Interviewer: The surface in question is an arginine-rich face of RNA 2',3'-cyclic phosphodiesterase from Pseudomonadota, where exposed strands meet charged loops. The binder is a small helical protein of 73 residues.
Target sequence: MNQAPPRARLFFALWPEPALRRELARIQHERVGSGRAVPVANLHLTVLFLGLADPAQAMRVADGLRVPPFEVCLRREGYWRNGIHWLAPESTPPELSRLHDGLREGLAAQGHAFERRDYRPHVTLARRARPAPGRALPPLRWPVTDHALVESRPRPQGPEYRVLRRWPLG
Starting binder sequence: RKSREEVLEEMIAYLRENFPEEPDASEEEFDKKVESLRSAKSPEEMEDIFLNIMMAYEIDDYEEAFRLLEGLQ

Folding the sequences together gives this model.
């Protein structure tokens, strides 16, 4: 793990606007049957996980990156073996891949270490969930016009997230 | 009254019990991260590593985790 003063626990995310957040909350309410539901205020789609990192360095990398607006269409629902109950797009939009890869490459050039893992965009609805039989998911269209740097502050009741900065796409 | 070493072993046991088996191929990297707790130079670094692993692997029992962290002083 990298460190730099000052450090914070960070990730880049697509952070839902209120109307979309309400739709995600409705789907969550309808579909979560076990586990611990993610608080509605915390629902998001992670673009790039950083862990402990320098916020100013992350912001400078994001300042230099331009990606056109795009749409995420959430149409898959599933469970991973680790108890994550998720929604996901059928495939990663190319613009989202460019955003992920551009941020990753920029921070790696600044010395941030990344694990070698495939990017699997998803919205976590609940954790510690027991898998359930699949149901059809009517598509939820998410017009994406910005992305955000988010700080995670661990609390006994769970992580508290705070948006530090947003970047318009375009 | 637990020693730092006892707290360390409880933290490691907690993380291993909550290993998320996602995807089956990542256990080796998880184990490396968990073992890095043993190399922490301070209680603050130990806490940072522990919480970072929880966040990276979406381990979600922060109440129990914070009880363990109370033992670090």
What does the binder cover?

Designer: Its third helix lies over target strand residues Arg9, Phe11, Phe49 and Leu52. Its last helix rests on a proline-rich stretch, Pro154 to Pro159. The loops between reach target arginines 117, 120, 127 and 128, near His122 and Thr124. Every structure here, and every verdict on binding, comes from a prediction model scoring the modelled interface; nothing is measured.

Interviewer: The first step is aspartate 48 to arginine, in helix 3. What does it do?

Designer: It is predicted to be strongly deleterious, so the starting design remains the parent sequence. Binder Asp48 forms salt bridges with target Arg7 and Arg9 and lies against target Leu52. Arg48 has no reliably placed contacts in the model. The likely reason is charge: an arginine here faces two others.

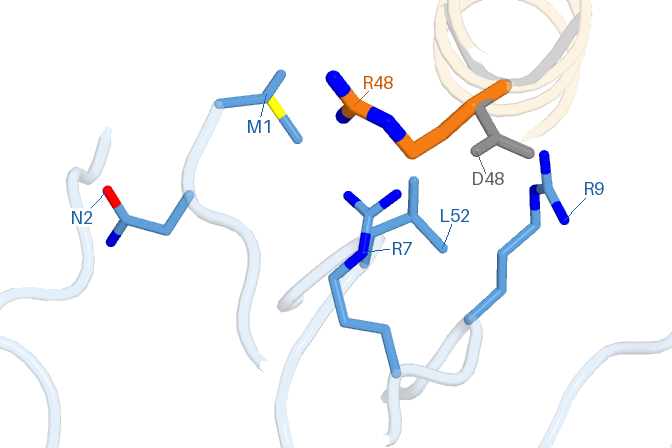
Aspartate 48 to arginine, with the old side chain in gray, the new one in orange and target residues including Arg7, Arg9 and Leu52 in blue. The close-ups each come from a single predicted structure, whose polar contacts are dashed; some don't hold up in repeat predictions, and the text doesn't count them.

Interviewer: Next, glutamate 22 to glutamine, in the loop before helix 2. It removes a negative charge facing arginines.

Designer: It is predicted to bind far better, and glutamine 22 joins the parent sequence. Glu22 has salt bridges with target Arg117 and Arg120; Gln22 instead lies against target Trp80. Nearby, binder Asp60 gains contact with target Arg128, while Asp61 loses its salt bridge there. A neutral side chain may sit more easily beside the tryptophan, but the contacts don't explain so large a gain.

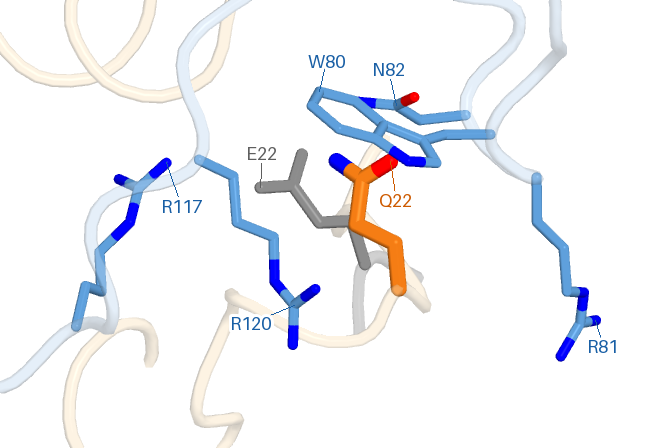
Glutamate 22 to glutamine, near target residues Trp80, Arg117 and Arg120.

Interviewer: Then aspartate 61 to glutamate, in the loop before helix 4: same charge, longer side chain.

Designer: This mutation scores far below the parent sequence and is dropped. Asp61 hardly reaches target Arg128, whereas Glu61 lies along it and forms a salt bridge. In exchange, Asp60 loses both its packing and its backbone hydrogen bond to that arginine. Perhaps the longer side chain crowds out its neighbour, though that hardly accounts for the size of the drop.

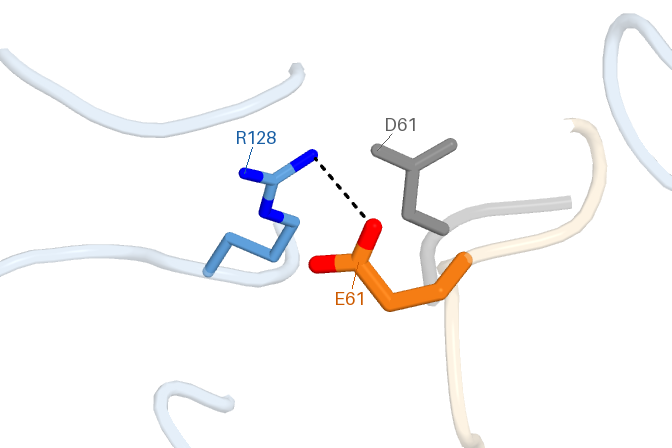
Aspartate 61 to glutamate, beside target Arg128.

Interviewer: Glutamate 21 to tryptophan puts a large aromatic in the loop before helix 2. How does that fare?

Designer: It is predicted to be neutral, and the parent sequence stays. Glu21 has a salt bridge with target Arg81; Trp21 gives that up and leans on target Asn82, where binder Pro20 loses its contact. Asp24 gains a salt bridge with target Arg120. These gains and losses may roughly cancel.

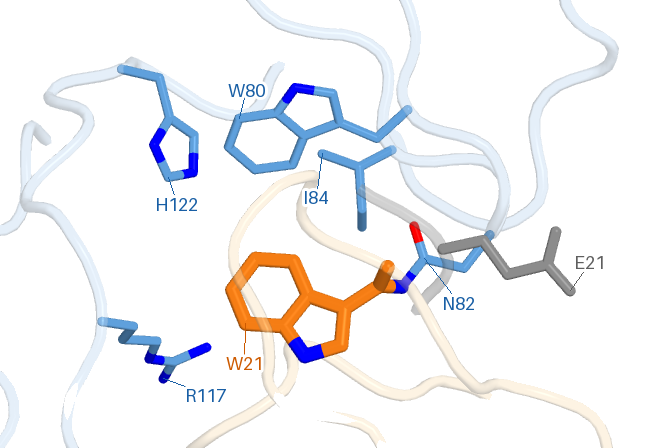
Glutamate 21 to tryptophan, near target residues Trp80 and Asn82.

Interviewer: And glutamate 21 to phenylalanine, a smaller aromatic?

Designer: Again there is no real predicted change, and it isn't kept. Phe21 still lies against target Arg81, without the salt bridge. Binder Phe19 gains a backbone hydrogen bond to target Asn82, while Asp60 loses its own to Arg128. The charge at position 21 seems to matter little.

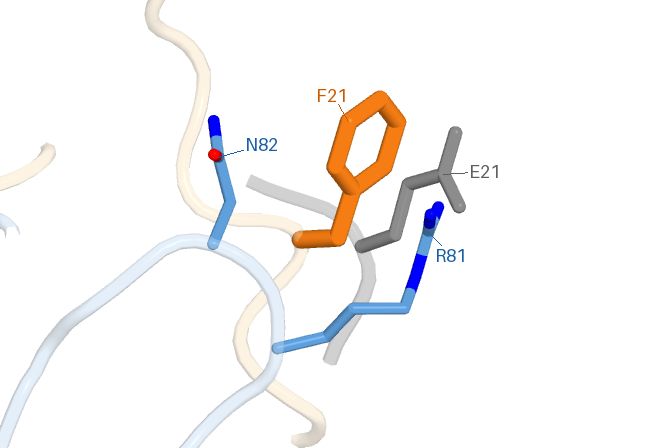
Glutamate 21 to phenylalanine, near target Arg81 and Asn82.

Interviewer: The next step combines three mutations: lysine 32 to glutamate in helix 2, glutamate 58 to asparagine in the loop after helix 3, and aspartate 61 to asparagine.

Designer: Together they are predicted to be strongly deleterious, and none is kept. Residue 32 has no steady target contact either way, and residue 61 only grazes Arg128 in both versions. Glu58 changes most: it rests on target Ile84, hydrogen-bonds to His122 and Thr124, and has a salt bridge with Arg127. Asn58 keeps only a hydrogen bond to Arg127. Losing that charge is a plausible cause, but the trio can't be separated.

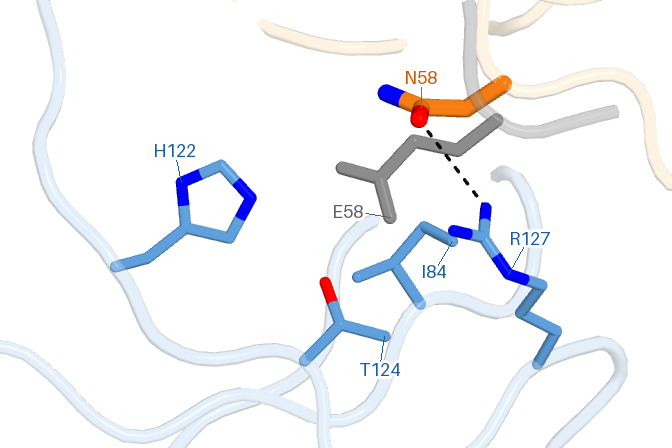
Glutamate 58 to asparagine, near target residues Ile84, His122, Thr124 and Arg127.

Interviewer: Tyrosine 62 to arginine, at helix 4, comes next. What happens on the prolines?

Designer: The variant is predicted to bind far worse, so Tyr62 stays. It lies over target Pro154, Gly158 and Pro159. Arg62 turns to target Arg36, Gln157 and Gly158, with a hydrogen bond to the backbone of Gln157. Binder Glu63 also loses its backbone pairing with target Pro156. Arginine probably pays twice, losing the aromatic ring's proline contact and bringing positive charge near Arg36.

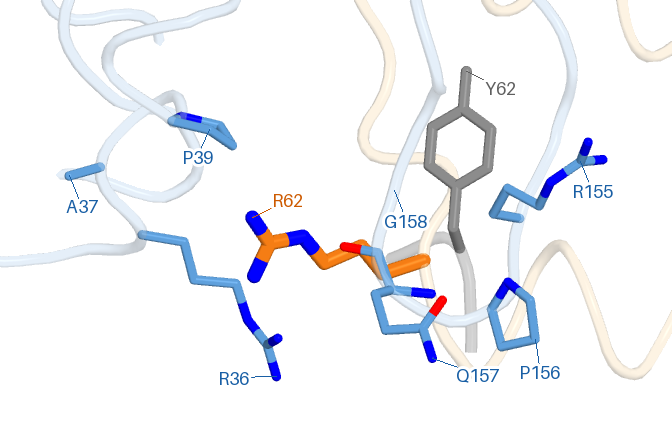
Tyrosine 62 to arginine, near target residues Arg36, Pro156, Gln157 and Gly158.

Interviewer: Next door, glutamate 63 to aspartate shortens an acid by one carbon.

Designer: It falls far below the parent sequence and is rejected. Yet Asp63 keeps the backbone pairing with target Pro156 and adds a salt bridge with target Arg36. Asp61 also gains one with Arg128, while Asp60 loses its packing there. The contacts don't explain the result.

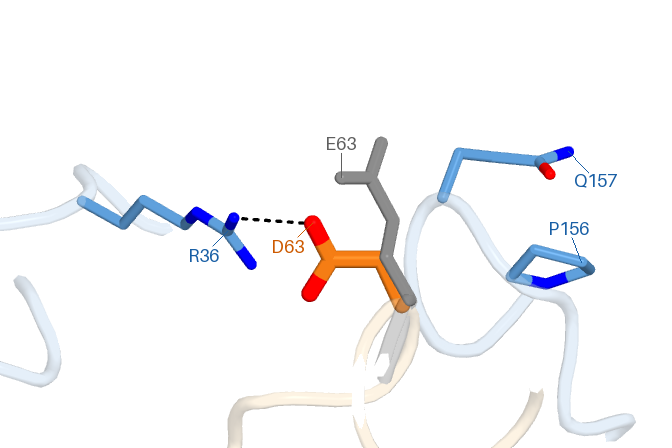
Glutamate 63 to aspartate, near target residues Arg36, Pro156 and Gln157.

Interviewer: Back to position 21, with glutamate 21 to aspartate.

Designer: It is predicted to be neutral, leaving the parent sequence unchanged. Both acids touch target Arg81 and form a salt bridge with it. With charge and contacts preserved, little difference is expected.

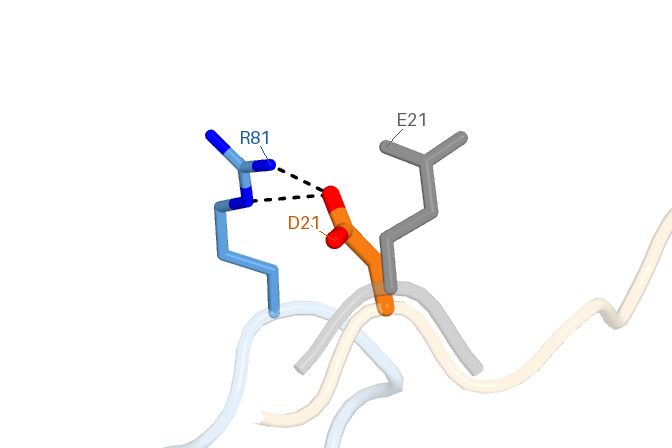
Glutamate 21 to aspartate, beside target Arg81.

Interviewer: Phenylalanine 66 to leucine, in helix 4, keeps the site greasy but removes the ring. Is that enough?

Designer: No, it is predicted to bind worse, and Phe66 is retained. Both side chains touch target Pro154, Arg155 and Pro156. Leucine is smaller and has no aromatic face, so it probably covers them less well. Elsewhere, Gln22 gains a hydrogen bond to Arg117 and Asp60 loses its backbone bond to Arg128.

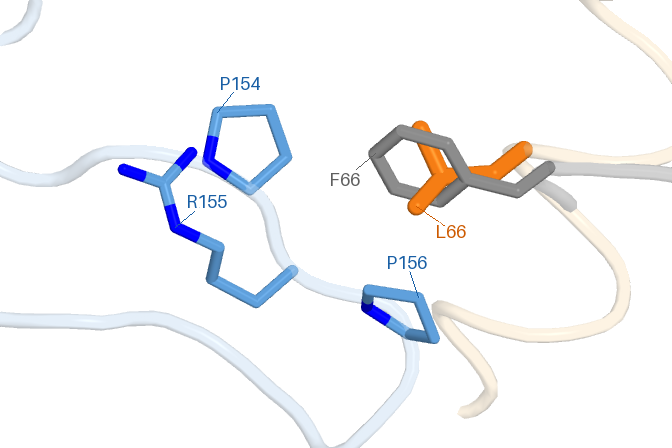
Phenylalanine 66 to leucine, against target residues Pro154, Arg155 and Pro156.

Interviewer: Another triple: glutamate 21 to tryptophan, tyrosine 62 to threonine and glutamate 63 to tryptophan.

Designer: The set is predicted to be strongly deleterious, and the parent sequence stands. Trp21 is neutral alone, so suspicion falls on the other two. Thr62 leaves the target prolines for Arg36, while Trp63 keeps the backbone pairing with Pro156 and adds packing there. Losing tyrosine's large ring may be the main cost, but Trp63 is never tested alone.

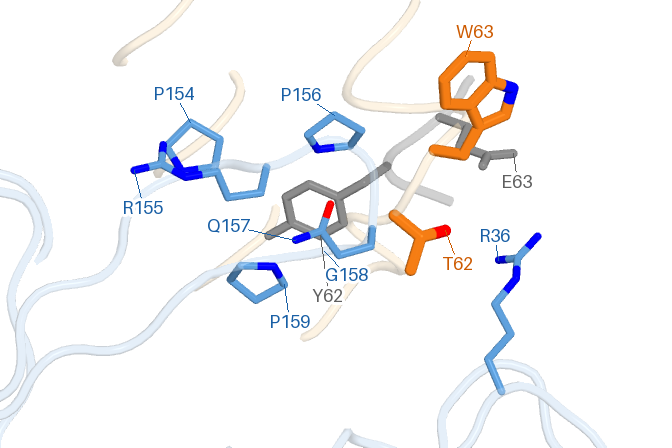
Tyrosine 62 to threonine and glutamate 63 to tryptophan, near target residues Arg36, Pro154, Pro156 and Pro159.

Interviewer: Aspartate 61 to glycine removes that side chain altogether. What is the verdict?

Designer: It is predicted to be beneficial, and glycine 61 joins glutamine 22 in the parent sequence. Neither Asp61 nor Gly61 does much at target Arg128. Phe19 gains a backbone hydrogen bond to Asn82 and Tyr57 packs against target Glu115, while Asp60 loses its backbone bond to Arg128. Glycine may simply leave its neighbours more room, but the contacts give no firm reason.

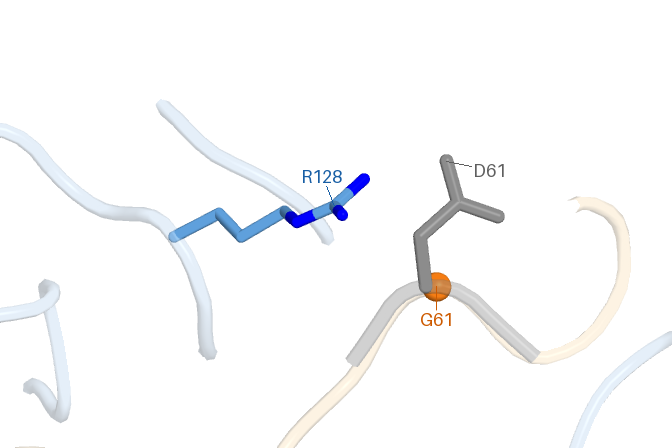
Aspartate 61 to glycine, beside target Arg128.

Interviewer: Now proline 20 to arginine, glutamate 21 to tyrosine and aspartate 48 to serine, all at once.

Designer: The combination is predicted to bind worse and goes no further. Arg20 swaps proline's contact with target Ile84 for one with Arg81, keeping Asn82. Tyr21 stays on Arg81 and pairs its backbone with Asn82. Ser48 still hydrogen-bonds to Arg9, but loses the salt bridge and the packing on target Leu52. The missing charge at 48 may contribute; the blame can't be assigned.

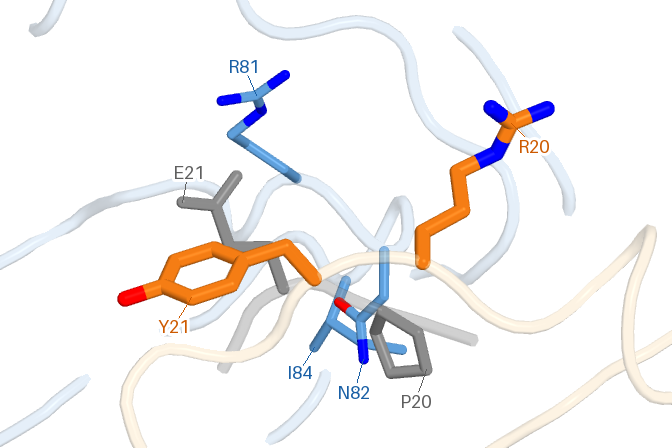
Proline 20 to arginine and glutamate 21 to tyrosine, near target residues Arg81, Asn82 and Ile84.

Interviewer: What about glutamate 21 to glycine by itself?

Designer: It is predicted to be neutral, so it isn't adopted. Gly21 only skims target Trp80, Arg81 and Asn82, and Phe19 loses its backbone bond to Asn82. Asp24 gains a salt bridge with Arg120, though it also sits near the like-charged target Asp118. Position 21 appears not to need a side chain.

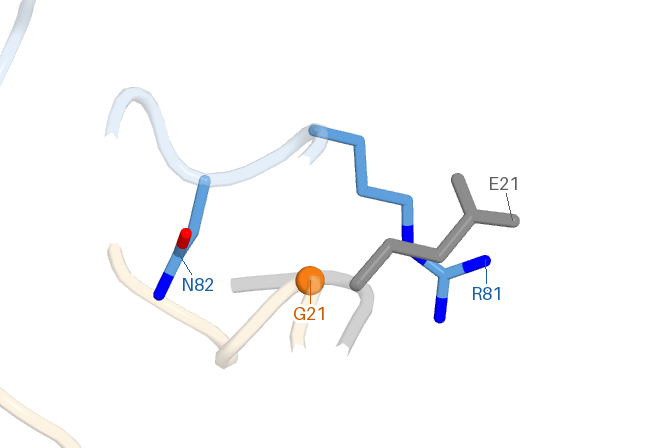
Glutamate 21 to glycine, near target Arg81 and Asn82.

Interviewer: Asparagine 52 to aspartate, in helix 3, adds a negative charge near Arg9.

Designer: The prediction shows no meaningful change, and Asn52 remains. It hydrogen-bonds to target Arg9 and touches target Leu52. Asp52 makes a salt bridge with Arg9, touches Gly51 and Leu52, and hydrogen-bonds to Leu52's backbone. Since Asp48 already pairs with Arg9, a second acid may add little.

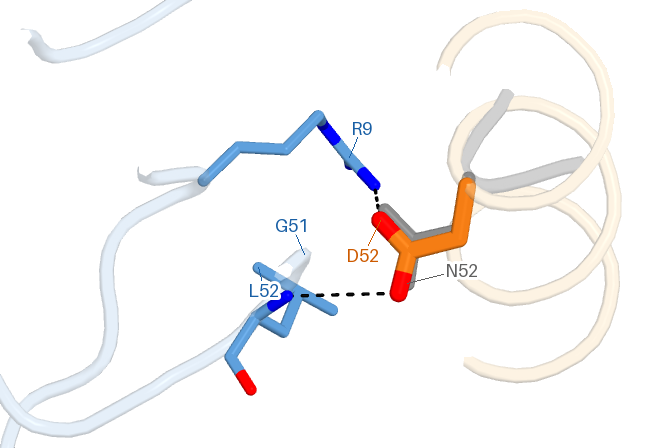
Asparagine 52 to aspartate, near target residues Arg9, Gly51 and Leu52.

Interviewer: Alanine 25 to valine, in the loop before helix 2, adds a little bulk.

Designer: Alone, it is predicted to be neutral and isn't carried forward. Ala25 grazes target Glu115 and Arg117; Val25 only grazes Arg117. Asp24 gains a salt bridge with Arg120, while Phe19 loses its backbone bond to Asn82. So small a change in size plausibly makes little difference.

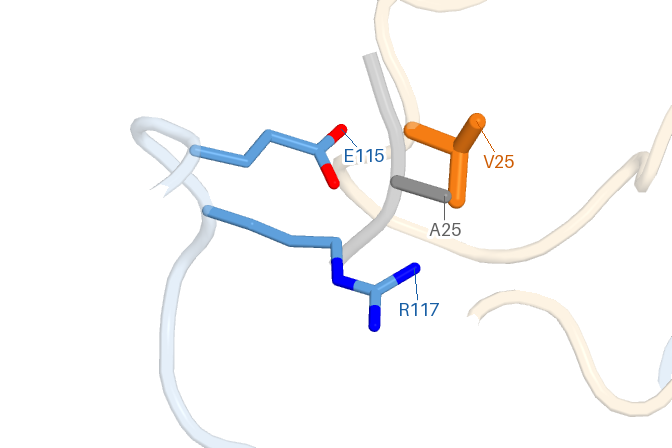
Alanine 25 to valine, near target Glu115 and Arg117.

Interviewer: And phenylalanine 19 to proline, glutamate 21 to glycine and alanine 25 to valine together?

Designer: This trio scores above the parent sequence, and all three mutations are adopted. Pro19 loses the backbone bond to target Asn82, and Gly21 makes only slight contact. Val25 now rests on Arg117, and Asp24 gains a salt bridge with Arg120. Gly21 and Val25 are each neutral alone, so the gain may come from Pro19, perhaps by stiffening the loop, or from the combination.

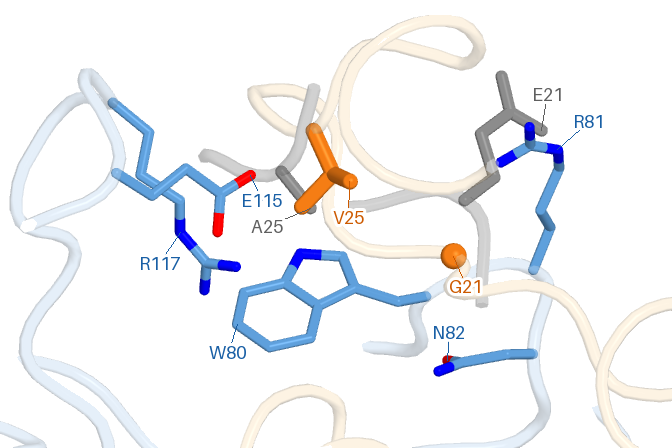
Glutamate 21 to glycine and alanine 25 to valine, near target residues Trp80, Arg81, Asn82 and Arg117.

Interviewer: Which sequence is the overall best?

Designer: That last one, carrying proline 19, glycine 21, glutamine 22, valine 25 and glycine 61. It is predicted to bind far better than the starting design.
Best binder sequence: RKSREEVLEEMIAYLRENPPGQPDVSEEEFDKKVESLRSAKSPEEMEDIFLNIMMAYEIDGYEEAFRLLEGLQ

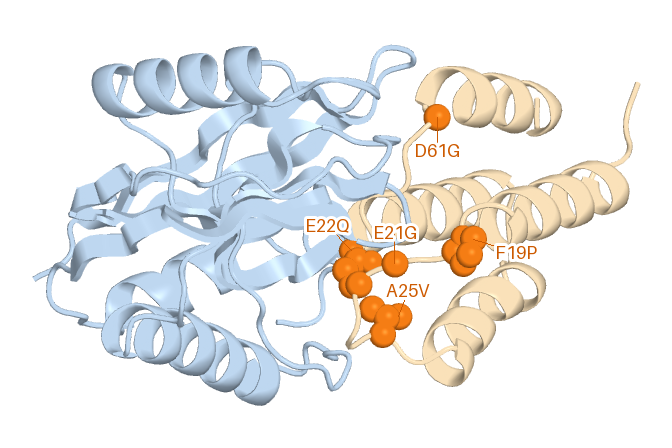
The whole complex, with the target in pale blue, the binder in pale orange and the side chains that differ from the start as orange spheres.

Interviewer: So what does this target want from a binder?

Designer: The predictions favor an acid at 48 for Arg9; arginine there is strongly disfavored, and serine is suspect only as part of a set. They favor large aromatics at 62 and 66 over the prolines, with the clearest evidence against arginine at 62 and leucine at 66. Glutamate is preferred to aspartate at 63, for reasons the contacts don't show. Glutamate at 58 looks worth keeping, though its replacement is tested only in company.

More negative charge isn't always better, even beside arginines. Glutamine beats glutamate at 22, and at 61 glycine beats aspartate, which beats glutamate. Position 21 tolerates acids, aromatics or glycine, so it carries little of the predicted interface. What to avoid is positive charge facing the target's arginines, small side chains over its prolines, and the assumption that an added salt bridge must improve predicted binding.